The binder covered a mostly helical face of the plasmid stabilization system protein ParE, from an unclassified Caulobacter. Nonpolar side chains and small alanines ran along this surface, with a strand at one end and acidic residues along one side.

Target sequence, possibly one domain of the protein: MTTKPQTYTVTVSALALHQLKEACAYIHAQGAPLAAQRMAARFDAAIETLERHPERGRRVAHGVHELLIVQPYLIRYRIRANVVEVVRIRHAAQRPT

Starting design, an 83-residue minibinder: SKKSAEEYIKAMQQVAETFRKNKDKMTKSELKAIKKLYKALFKEAKSEIKEVIDDPKKQKEMLDQLEAQALFVLLEMFEEIYR

Structure prediction before any mutation:
Amino acid sequence: MTTKPQTYTVTVSALALHQLKEACAYIHAQGAPLAAQRMAARFDAAIETLERHPERGRRVAHGVHELLIVQPYLIRYRIRANVVEVVRIRHAAQRPT
Amino acid sequence: SKKSAEEYIKAMQQVAETFRKNKDKMTKSELKAIKKLYKALFKEAKSEIKEVIDDPKKQKEMLDQLEAQALFVLLEMFEEIYR
């Protein structure tokens, strides 16, 4: 017996790809190549999550969600029918001290 | 063994070369498959380095080098898959 899982088509905006590359480059330049690679790997895993379960991210507006990839970085994305558009990578709000 | 780590690293280089040479002709499904293969080889290479390299300084140097190499390749693959 086979079941077809529902999957979403995920697209990633040019802005989000640029932001990923800039975040990874920054972390790498700080002398943390393992953390930089982990960022890229976590982004990849997040995309796989969005292909199957885009509702897992916190809803932040109508049809707009955020999903944590690695603190303090989140992806912000839109869900429209069977398509998920990753709009940007966002740094979580700075905590007051 | 040490030979196993070198074999995985060489396989990673071959997969990256195949990706770079053929990316314009690959479907999204094929790109995802080659990325999955690359990630699996990377995981095995790291595991072998951690297991067989006893000198902590040499181990760290090898892992840092491997992590940096894998980062660049994965970012290239992401661009091809999701652009």
């Amino acid at each position: 017996m086979t079941t077809k899982p529902q999957t979403y088509t995920v697209t990633v905006s040019a802005l989000a790809l640029h932001q990923l590359k800039e975040a990874c480059a920054y972390i790498h330049a700080q002398g943390a190549p393992l953390a930089a690679q982990r960022m890229a790997a976590r982004f990849d895993a997040a995309i796989e999550t969005l292909e199957r379960h885009p509702e897992r991210g916190r809803r932040v507006a109508h049809g707009v969600h955020e999903l944590l990839i690695v603190q303090p970085y989140l992806i912000r994305y839109r869900i429209r029918a069977n398509v998920v558009e990753v709009v940007r990578i966002r740094h979580a709000a700075q905590r007051p001290t | 063994s040490k030979k196993s780590a070198e074999e995985y690293i060489k396989a990673m280089q071959q997969v990256a070369e195949t990706f770079r040479k053929n990316k314009d002709k690959m479907t999204k499904s094929e790109l995802k498959a080659i990325k999955k293969l690359y990630k699996a080889l990377f995981k095995e290479a790291k595991s072998e380095i951690k297991e067989v390299i006893d000198d902590p300084k040499k181990q760290k140097e090898m892992l840092d080098q491997l992590e940096a190499q894998a980062l660049f390749v994965l970012l290239e693959m992401f661009e091809e898959i999701y652009r």

The binder's third helix lay along this face, while lysines on its second helix paired with the target's Asp44 and Glu51. All structures and binding outcomes described here were computed, not measured. Each trial modified the parent sequence, meaning the best design up to that point.

## Trial 1: position 78

The substitution was phenylalanine 78 to isoleucine, in the binder's third helix, where the ring had rested against the target's Leu20, Ala40, Phe43 and Asp44. Predicted binding was greatly improved, and the variant became the parent sequence. Ile78 kept only Phe43 and Asp44, but the binder's Leu74 now reached the target's Ala40 and Ala41, and its Leu75 reached Ala40. The smaller side chain probably let the helix settle closer to these alanines.

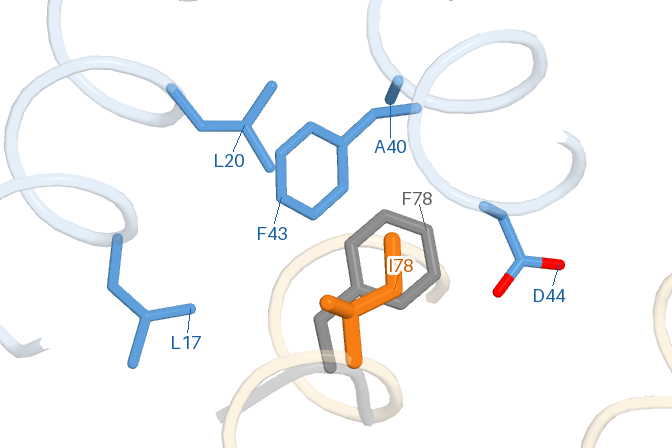
Phenylalanine 78 to isoleucine, with the old side chain gray, the new one orange, and the target's Leu17, Leu20, Ala40, Phe43 and Asp44 blue. Only one of the repeated predictions is pictured each time, with dashes for its possible hydrogen bonds; the text follows the consensus of the predictions, so the two can differ.

## Trial 2: position 74

Next came leucine 74 to isoleucine, at the residue covering the target's Ala40 and Ala41. This was predicted to destabilize the complex severely and was dropped. Ile74 only grazed the target, and more distant links failed, including the salt bridge from the binder's Lys39 to the target's Glu48. Isoleucine branches nearer the backbone than leucine, so it may have lacked the shape to cover the alanines.

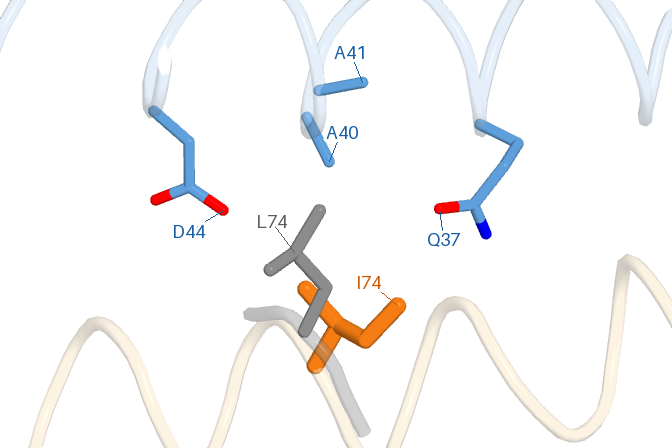
Leucine 74 to isoleucine, with the target's Gln37, Ala40, Ala41 and Asp44.

## Trial 3: positions 35, 70 and 75

This trial combined lysine 35 to arginine, alanine 70 to leucine and leucine 75 to histidine. On the target, Lys35 had paired with Asp44, Ala70 had brushed Gln37, and Leu75 had contacted Leu20, Cys24 and Ala40. The variant was far less likely to bind, by the model, and was discarded. No reliable bound arrangement emerged. A polar histidine in a nonpolar patch was a plausible cause, though its effect was not isolated.

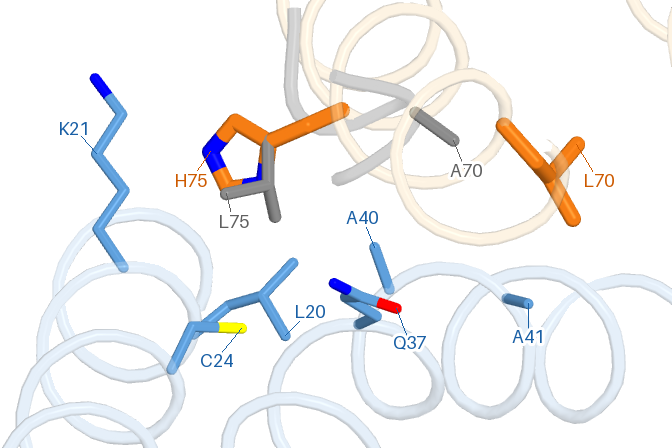
Leucine 75 to histidine and alanine 70 to leucine, with the target's Leu20, Lys21, Cys24, Gln37, Ala40 and Ala41.

## Trial 4: positions 35, 71 and 83

The substitutions were lysine 35 to glutamate, leucine 71 to glutamine and arginine 83 to lysine. Lys35 had paired with the target's Asp44, Leu71 had nestled among its Cys24, His28, Ala36 and Gln37, and the terminal Arg83 had skimmed its Val12 and Leu17. The variant underperformed badly in silico, so the parent sequence stayed. Glu35 put a negative charge beside Asp44. Gln71 hydrogen-bonded to the backbone of the target's Arg38 but kept only Gln37 of its old partners. Repulsion and lost packing may both have contributed.

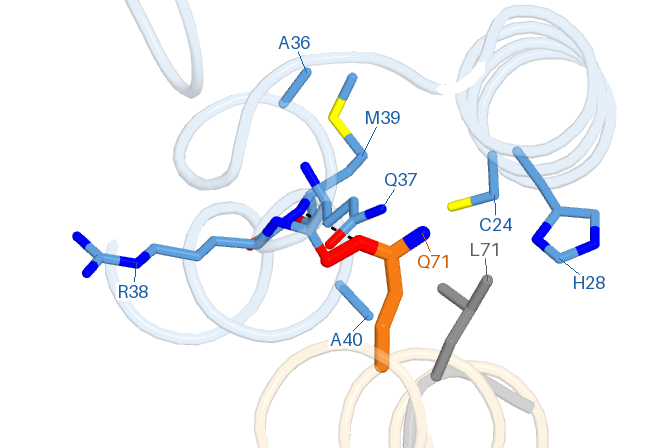
Leucine 71 to glutamine, with target residues including Cys24, His28, Ala36, Gln37 and Arg38.

## Trial 5: position 73

Valine 73 to threonine altered a third-helix residue with no lasting target contact. Predicted binding was essentially unchanged, and valine was retained. Threonine also stayed clear of the target, which probably explained why its hydroxyl mattered little.

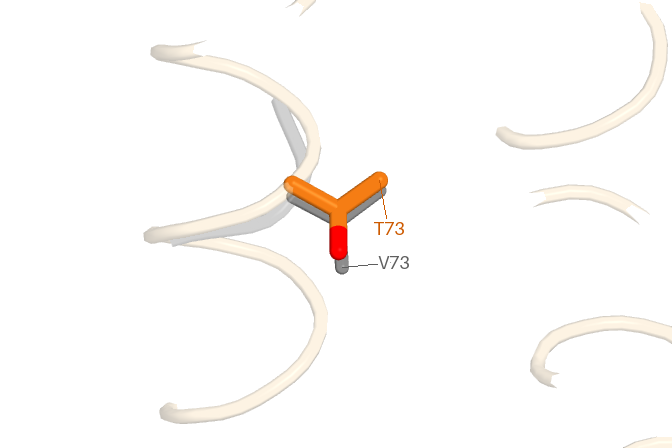
Valine 73 to threonine, with no target residue near enough to draw.

## Trial 6: positions 13, 36 and 67

Glutamine 13 to glycine, lysine 36 to tyrosine and glutamate 67 to tyrosine were made together, one in each binder helix. Only Glu67 had consistently touched the target, at Pro33, Leu34 and Gln37. The combination was predicted to stabilize the complex, and all three substitutions entered the parent sequence. Tyr67 kept the same partners, Tyr36 gained the target's Glu48, and Gly13 made no steady contact. An aromatic ring may have suited the proline and leucine better than a carboxylate did, but no single substitution could be credited.

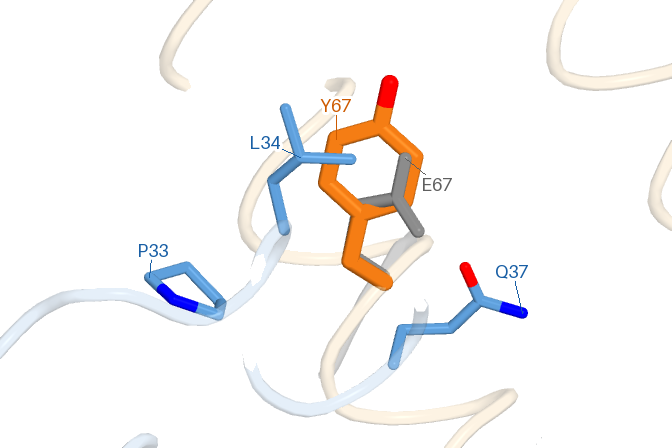
Glutamate 67 to tyrosine, with the target's Pro33, Leu34 and Gln37.

## Trial 7: position 74

Leucine 74 to phenylalanine placed a ring where leucine had met the target's Ala40 and Ala41. Predicted binding was reduced, and leucine stayed. Phe74 held both alanines and added the target's Asp44, but the binder's Leu71 lost its packing against the target's Gln37. The extra bulk may have disturbed the seating of the helix.

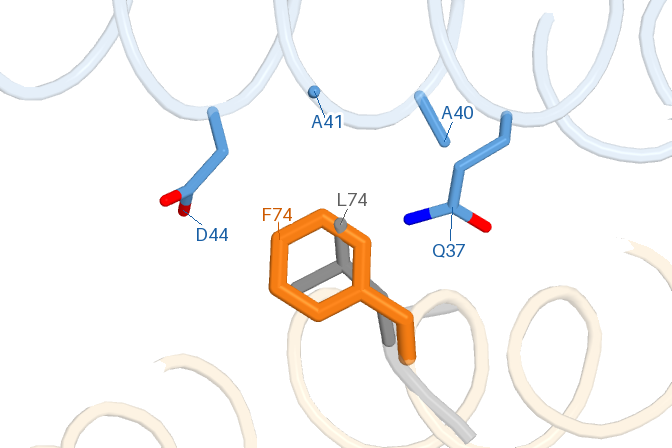
Leucine 74 to phenylalanine, with the target's Gln37, Ala40, Ala41 and Asp44.

## Trial 8: position 74

Leucine 74 to valine shortened the side chain over the same target alanines. By the model, this variant was less likely to bind, and it was set aside. Val74 had no stable contact with the target. With isoleucine and phenylalanine, it suggested that this site depended on leucine's reach and shape as well as its nonpolar character.

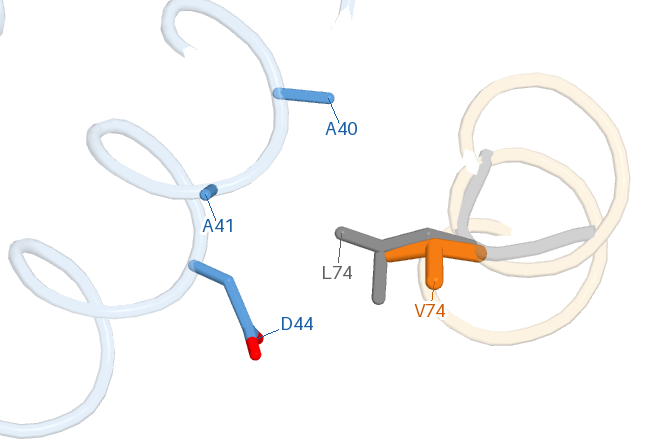
Leucine 74 to valine, with the target's Ala40, Ala41 and Asp44.

## Trial 9: positions 32, 67 and 71

This trial joined lysine 32 to methionine, tyrosine 67 to isoleucine and leucine 71 to isoleucine. On the target, Lys32 had paired with Glu51, Tyr67 had covered Pro33, Leu34 and Gln37, and Leu71 had touched Cys24, His28, Ala36 and Gln37. Predicted binding fell sharply, and none was kept. Ile67 preserved its partners, but Ile71 lost Cys24 and His28. Met32 lay against the target's Glu48, while the binder's Lys28 took over the salt bridge to Glu51. Poorer packing along the third helix seemed a likely contributor, since Leu74 and Leu75 also lost contact with target alanines.

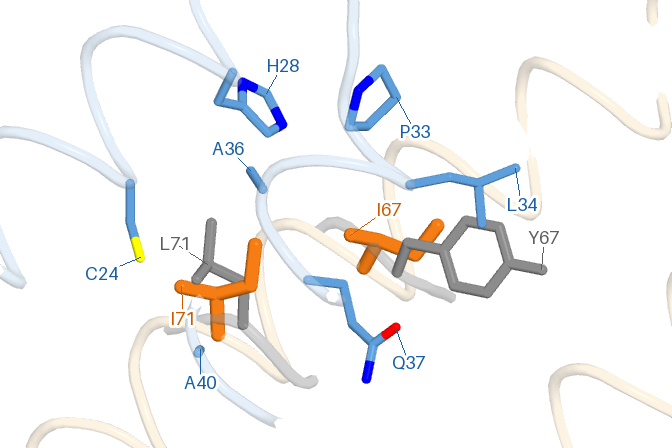
Leucine 71 to isoleucine and tyrosine 67 to isoleucine, with target residues including Cys24, His28, Pro33, Leu34 and Gln37.

## Trial 10: position 82

Tyrosine 82 to methionine changed the end of the third helix. Tyr82 had packed against the target's Val12 and Ile47, hydrogen-bonded to its Glu51, and formed a backbone-to-backbone hydrogen bond with Val12. The variant underperformed in silico and was not adopted. Met82 retained the packing but neither hydrogen bond. Tyrosine's advantage probably lay in offering a nonpolar ring and a hydroxyl together.

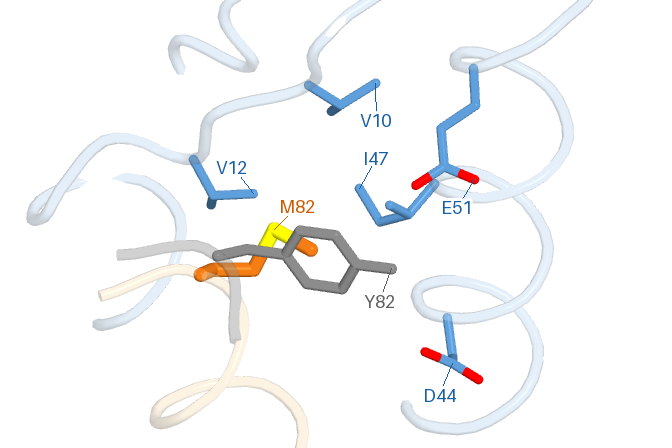
Tyrosine 82 to methionine, with the target's Val10, Val12, Asp44, Ile47 and Glu51.

## Trial 11: positions 42, 71 and 74

Phenylalanine 42 to leucine accompanied leucine 71 to glycine and leucine 74 to lysine. On the target, Phe42 had touched Gln37, Leu71 had spanned Cys24, His28, Ala36 and Gln37, and Leu74 had covered Ala40 and Ala41. The model made this variant much less likely to bind, and the parent sequence stood. Leu42 fell out of contact, Gly71 hardly met the target, and Lys74 kept only Ala41. Stripping away so much nonpolar surface probably hurt, and glycine may also have loosened the helix.

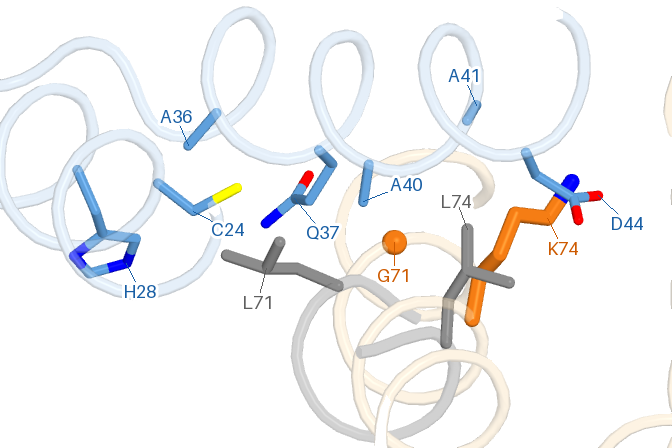
Leucine 71 to glycine and leucine 74 to lysine, with target residues including Cys24, His28, Gln37, Ala40 and Ala41.

## Trial 12: position 72

Phenylalanine 72 to isoleucine replaced a ring that had leaned on the target's His28. The variant performed about as well as the parent sequence in silico and did not replace it. Ile72 made no regular target contact, suggesting that this ring-to-ring interaction had contributed little.

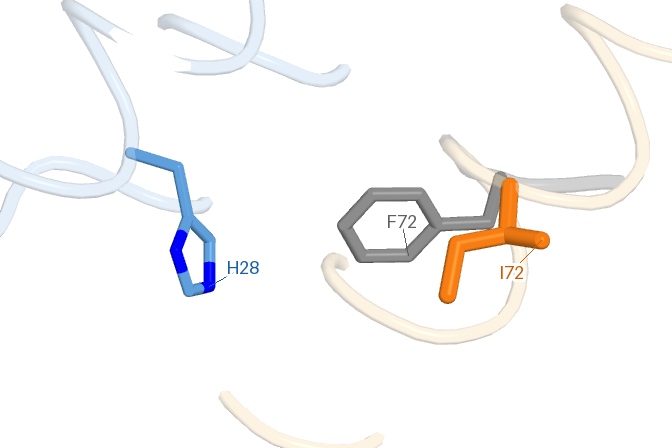
Phenylalanine 72 to isoleucine, with the target's His28.

## Trial 13: position 71

Leucine 71 to phenylalanine enlarged the residue lying among the target's Cys24, His28, Ala36 and Gln37. There was no appreciable change in predicted binding, so leucine remained. Phe71 preserved all those contacts, and the binder's Ala68 now packed against His28. This site apparently had room for a larger nonpolar group without rewarding it.

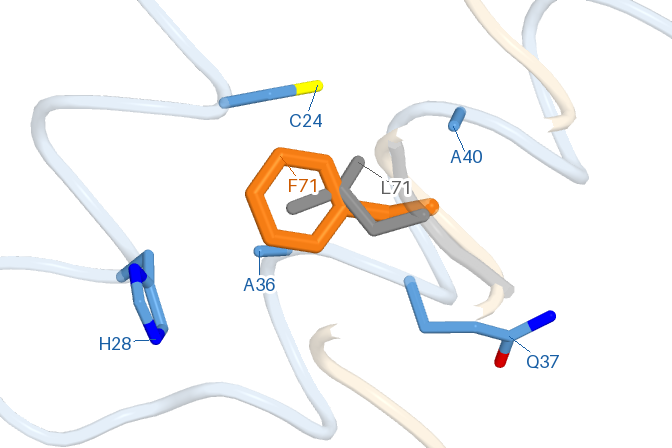
Leucine 71 to phenylalanine, with the target's Cys24, His28, Ala36, Gln37 and Ala40.

## Trial 14: positions 68, 75 and 82

The substitutions were alanine 68 to leucine, leucine 75 to tryptophan and tyrosine 82 to leucine. On the target, Ala68 had grazed His28 and Pro33, Leu75 had met Leu20, Cys24 and Ala40, and Tyr82 had engaged Val12, Ile47 and Glu51. Together they were predicted to destabilize the complex greatly and were rejected. Leu68 packed against His28, and Trp75 added the target's Leu17, Lys21 and Phe43. Leu82, however, kept only its packing on Val12. The lost hydrogen bonds, or crowding by tryptophan, may have outweighed the wider contact.

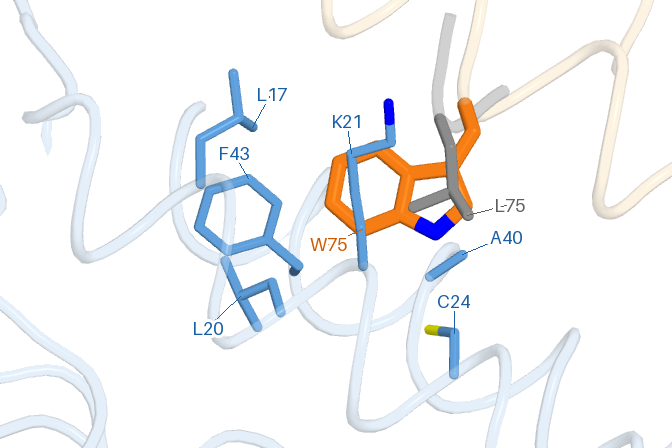
Leucine 75 to tryptophan, with the target's Leu17, Leu20, Lys21, Cys24, Ala40 and Phe43.

## Trial 15: position 72

Phenylalanine 72 to leucine again removed the ring beside the target's His28. Predicted binding stayed about level, and the parent sequence was kept. Like isoleucine, leucine did not hold the histidine, reinforcing the inference that this contact was dispensable.

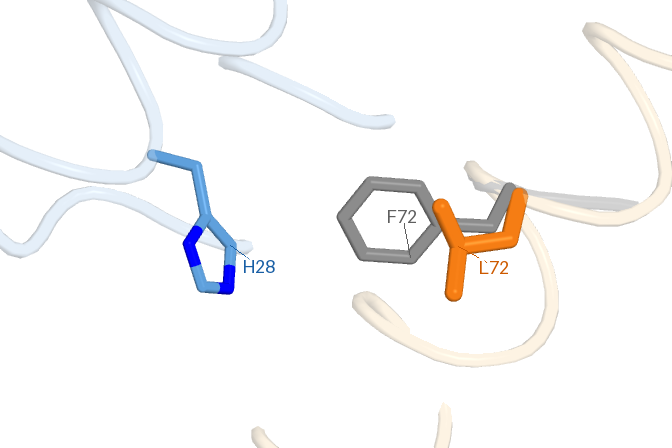
Phenylalanine 72 to leucine, with the target's His28.

## Trial 16: positions 42, 74 and 83

Phenylalanine 42 to threonine, leucine 74 to phenylalanine and arginine 83 to methionine came together. On the target, Phe42 had contacted Gln37, Leu74 had covered Ala40 and Ala41, and Arg83 had lightly touched Val12 and Leu17. In silico the variant underperformed by a wide margin, and it went no further. Phe74 again added the target's Asp44 and Met83 reached its Ala14 and Leu17, but Thr42 lost contact and the binder's Tyr82 lost its hydrogen bond to Glu51. Phe74 alone had been less damaging, so the other substitutions probably added to the cost.

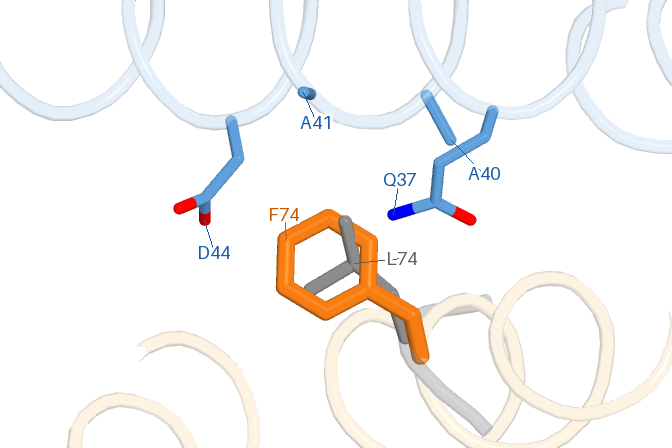
Leucine 74 to phenylalanine, with the target's Gln37, Ala40, Ala41 and Asp44.

## Trial 17: positions 36, 67 and 75

This variant carried tyrosine 36 to histidine, tyrosine 67 to phenylalanine and leucine 75 to phenylalanine. The old residues had touched, respectively, the target's Glu48; its Pro33, Leu34 and Gln37; and its Leu20, Cys24 and Ala40. Predicted binding was much reduced, and all three were left behind. His36 added a hydrogen bond to Glu48, and Phe67 kept its partners. Phe75 traded Ala40 for the target's Lys21, and the hydrogen bond from the binder's Tyr82 to the target's Glu51 disappeared. A ring at 75 may have displaced the helix, though these modest contact changes did not fully explain so large a drop.

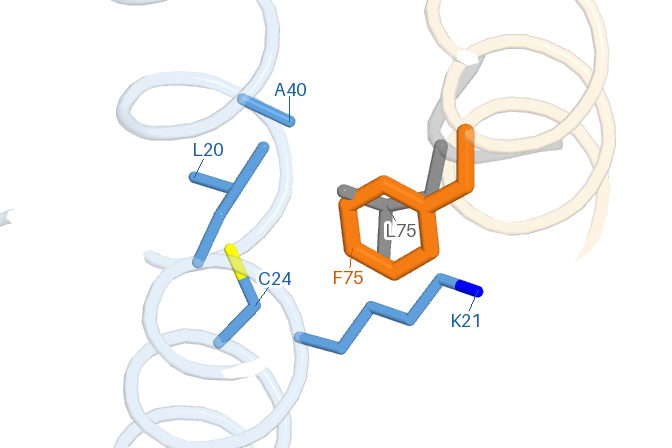
Leucine 75 to phenylalanine, with the target's Leu20, Lys21, Cys24 and Ala40.

## Trial 18: position 18

Threonine 18 to glutamate added a charge to the binder's first helix, at a residue that had not engaged the target. The variant was about as likely to bind, by the model, and was not carried forward. Glu18 also made no steady contact, so its charge was probably too remote to matter.

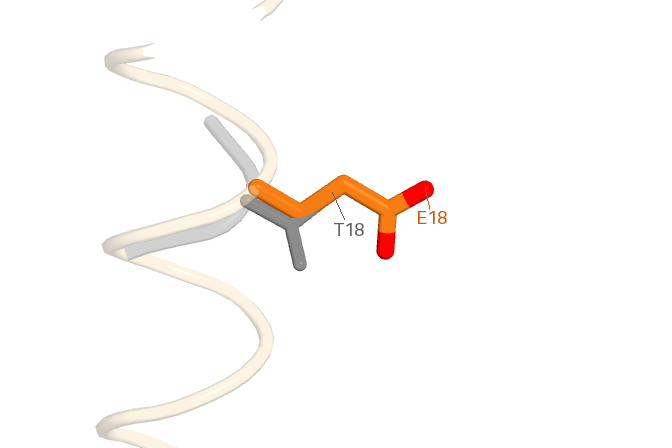
Threonine 18 to glutamate, with no target residue close enough to show.

## Trial 19: position 27

Threonine 27 to serine trimmed a binder loop residue that had no persistent target contact. Predicted binding was effectively unchanged, and threonine stayed. Serine likewise remained off the interface, where losing a methyl group presumably cost little.

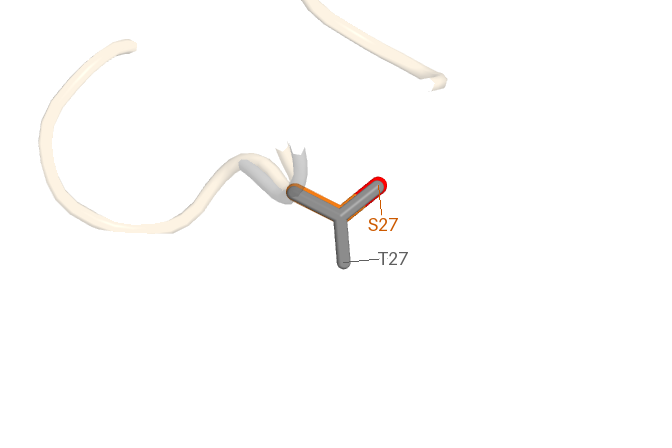
Threonine 27 to serine, with no target residue within drawing range.

## The final design and the target's preferences

The best design was the one from trial 6, carrying phenylalanine 78 to isoleucine, glutamine 13 to glycine, lysine 36 to tyrosine and glutamate 67 to tyrosine. It far outperformed the starting design in silico, and its interface was predicted with confidence.

Final sequence: SKKSAEEYIKAMGQVAETFRKNKDKMTKSELKAIKYLYKALFKEAKSEIKEVIDDPKKQKEMLDQLYAQALFVLLEMIEEIYR

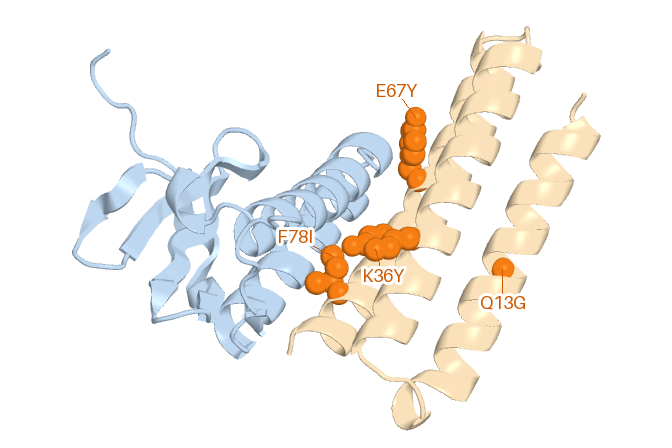
The whole final complex, with the target pale blue, the binder pale orange and side chains that differ from the start as orange spheres.

The predictions favored a closely fitted nonpolar stripe along the binder's third helix. Position 78 did better with isoleucine than phenylalanine against the target's Phe43 and Asp44, and position 74 preferred leucine over the target's Ala40 and Ala41. Position 71 accepted leucine or phenylalanine, both of which reached the target's Cys24 and His28. Leucine at 75 covered the target's Leu20, Cys24 and Ala40, and every replacement fared poorly, although always alongside other substitutions. At 82, the predictions favored tyrosine, which packed against the target's Val12 and Ile47 while hydrogen-bonding to its Glu51.

Around this stripe, the favored design kept lysines at 32, 35 and 39 facing the target's acidic Asp44, Glu48 and Glu51, with its Glu79 pairing with the target's Lys21. It also had Phe42 against the target's Gln37, and tyrosines at 36 and 67 that were favored only as part of a group. Binder positions 18, 27, 72 and 73 tolerated the substitutions tried.

The predictions argued against shorter, bulkier or beta-branched residues at 74, and against losing the hydrogen bonds at 82. Less directly, from combined substitutions, they argued against polar residues or glycine in the stripe, rings at 75, and negative charge beside the target's Asp44.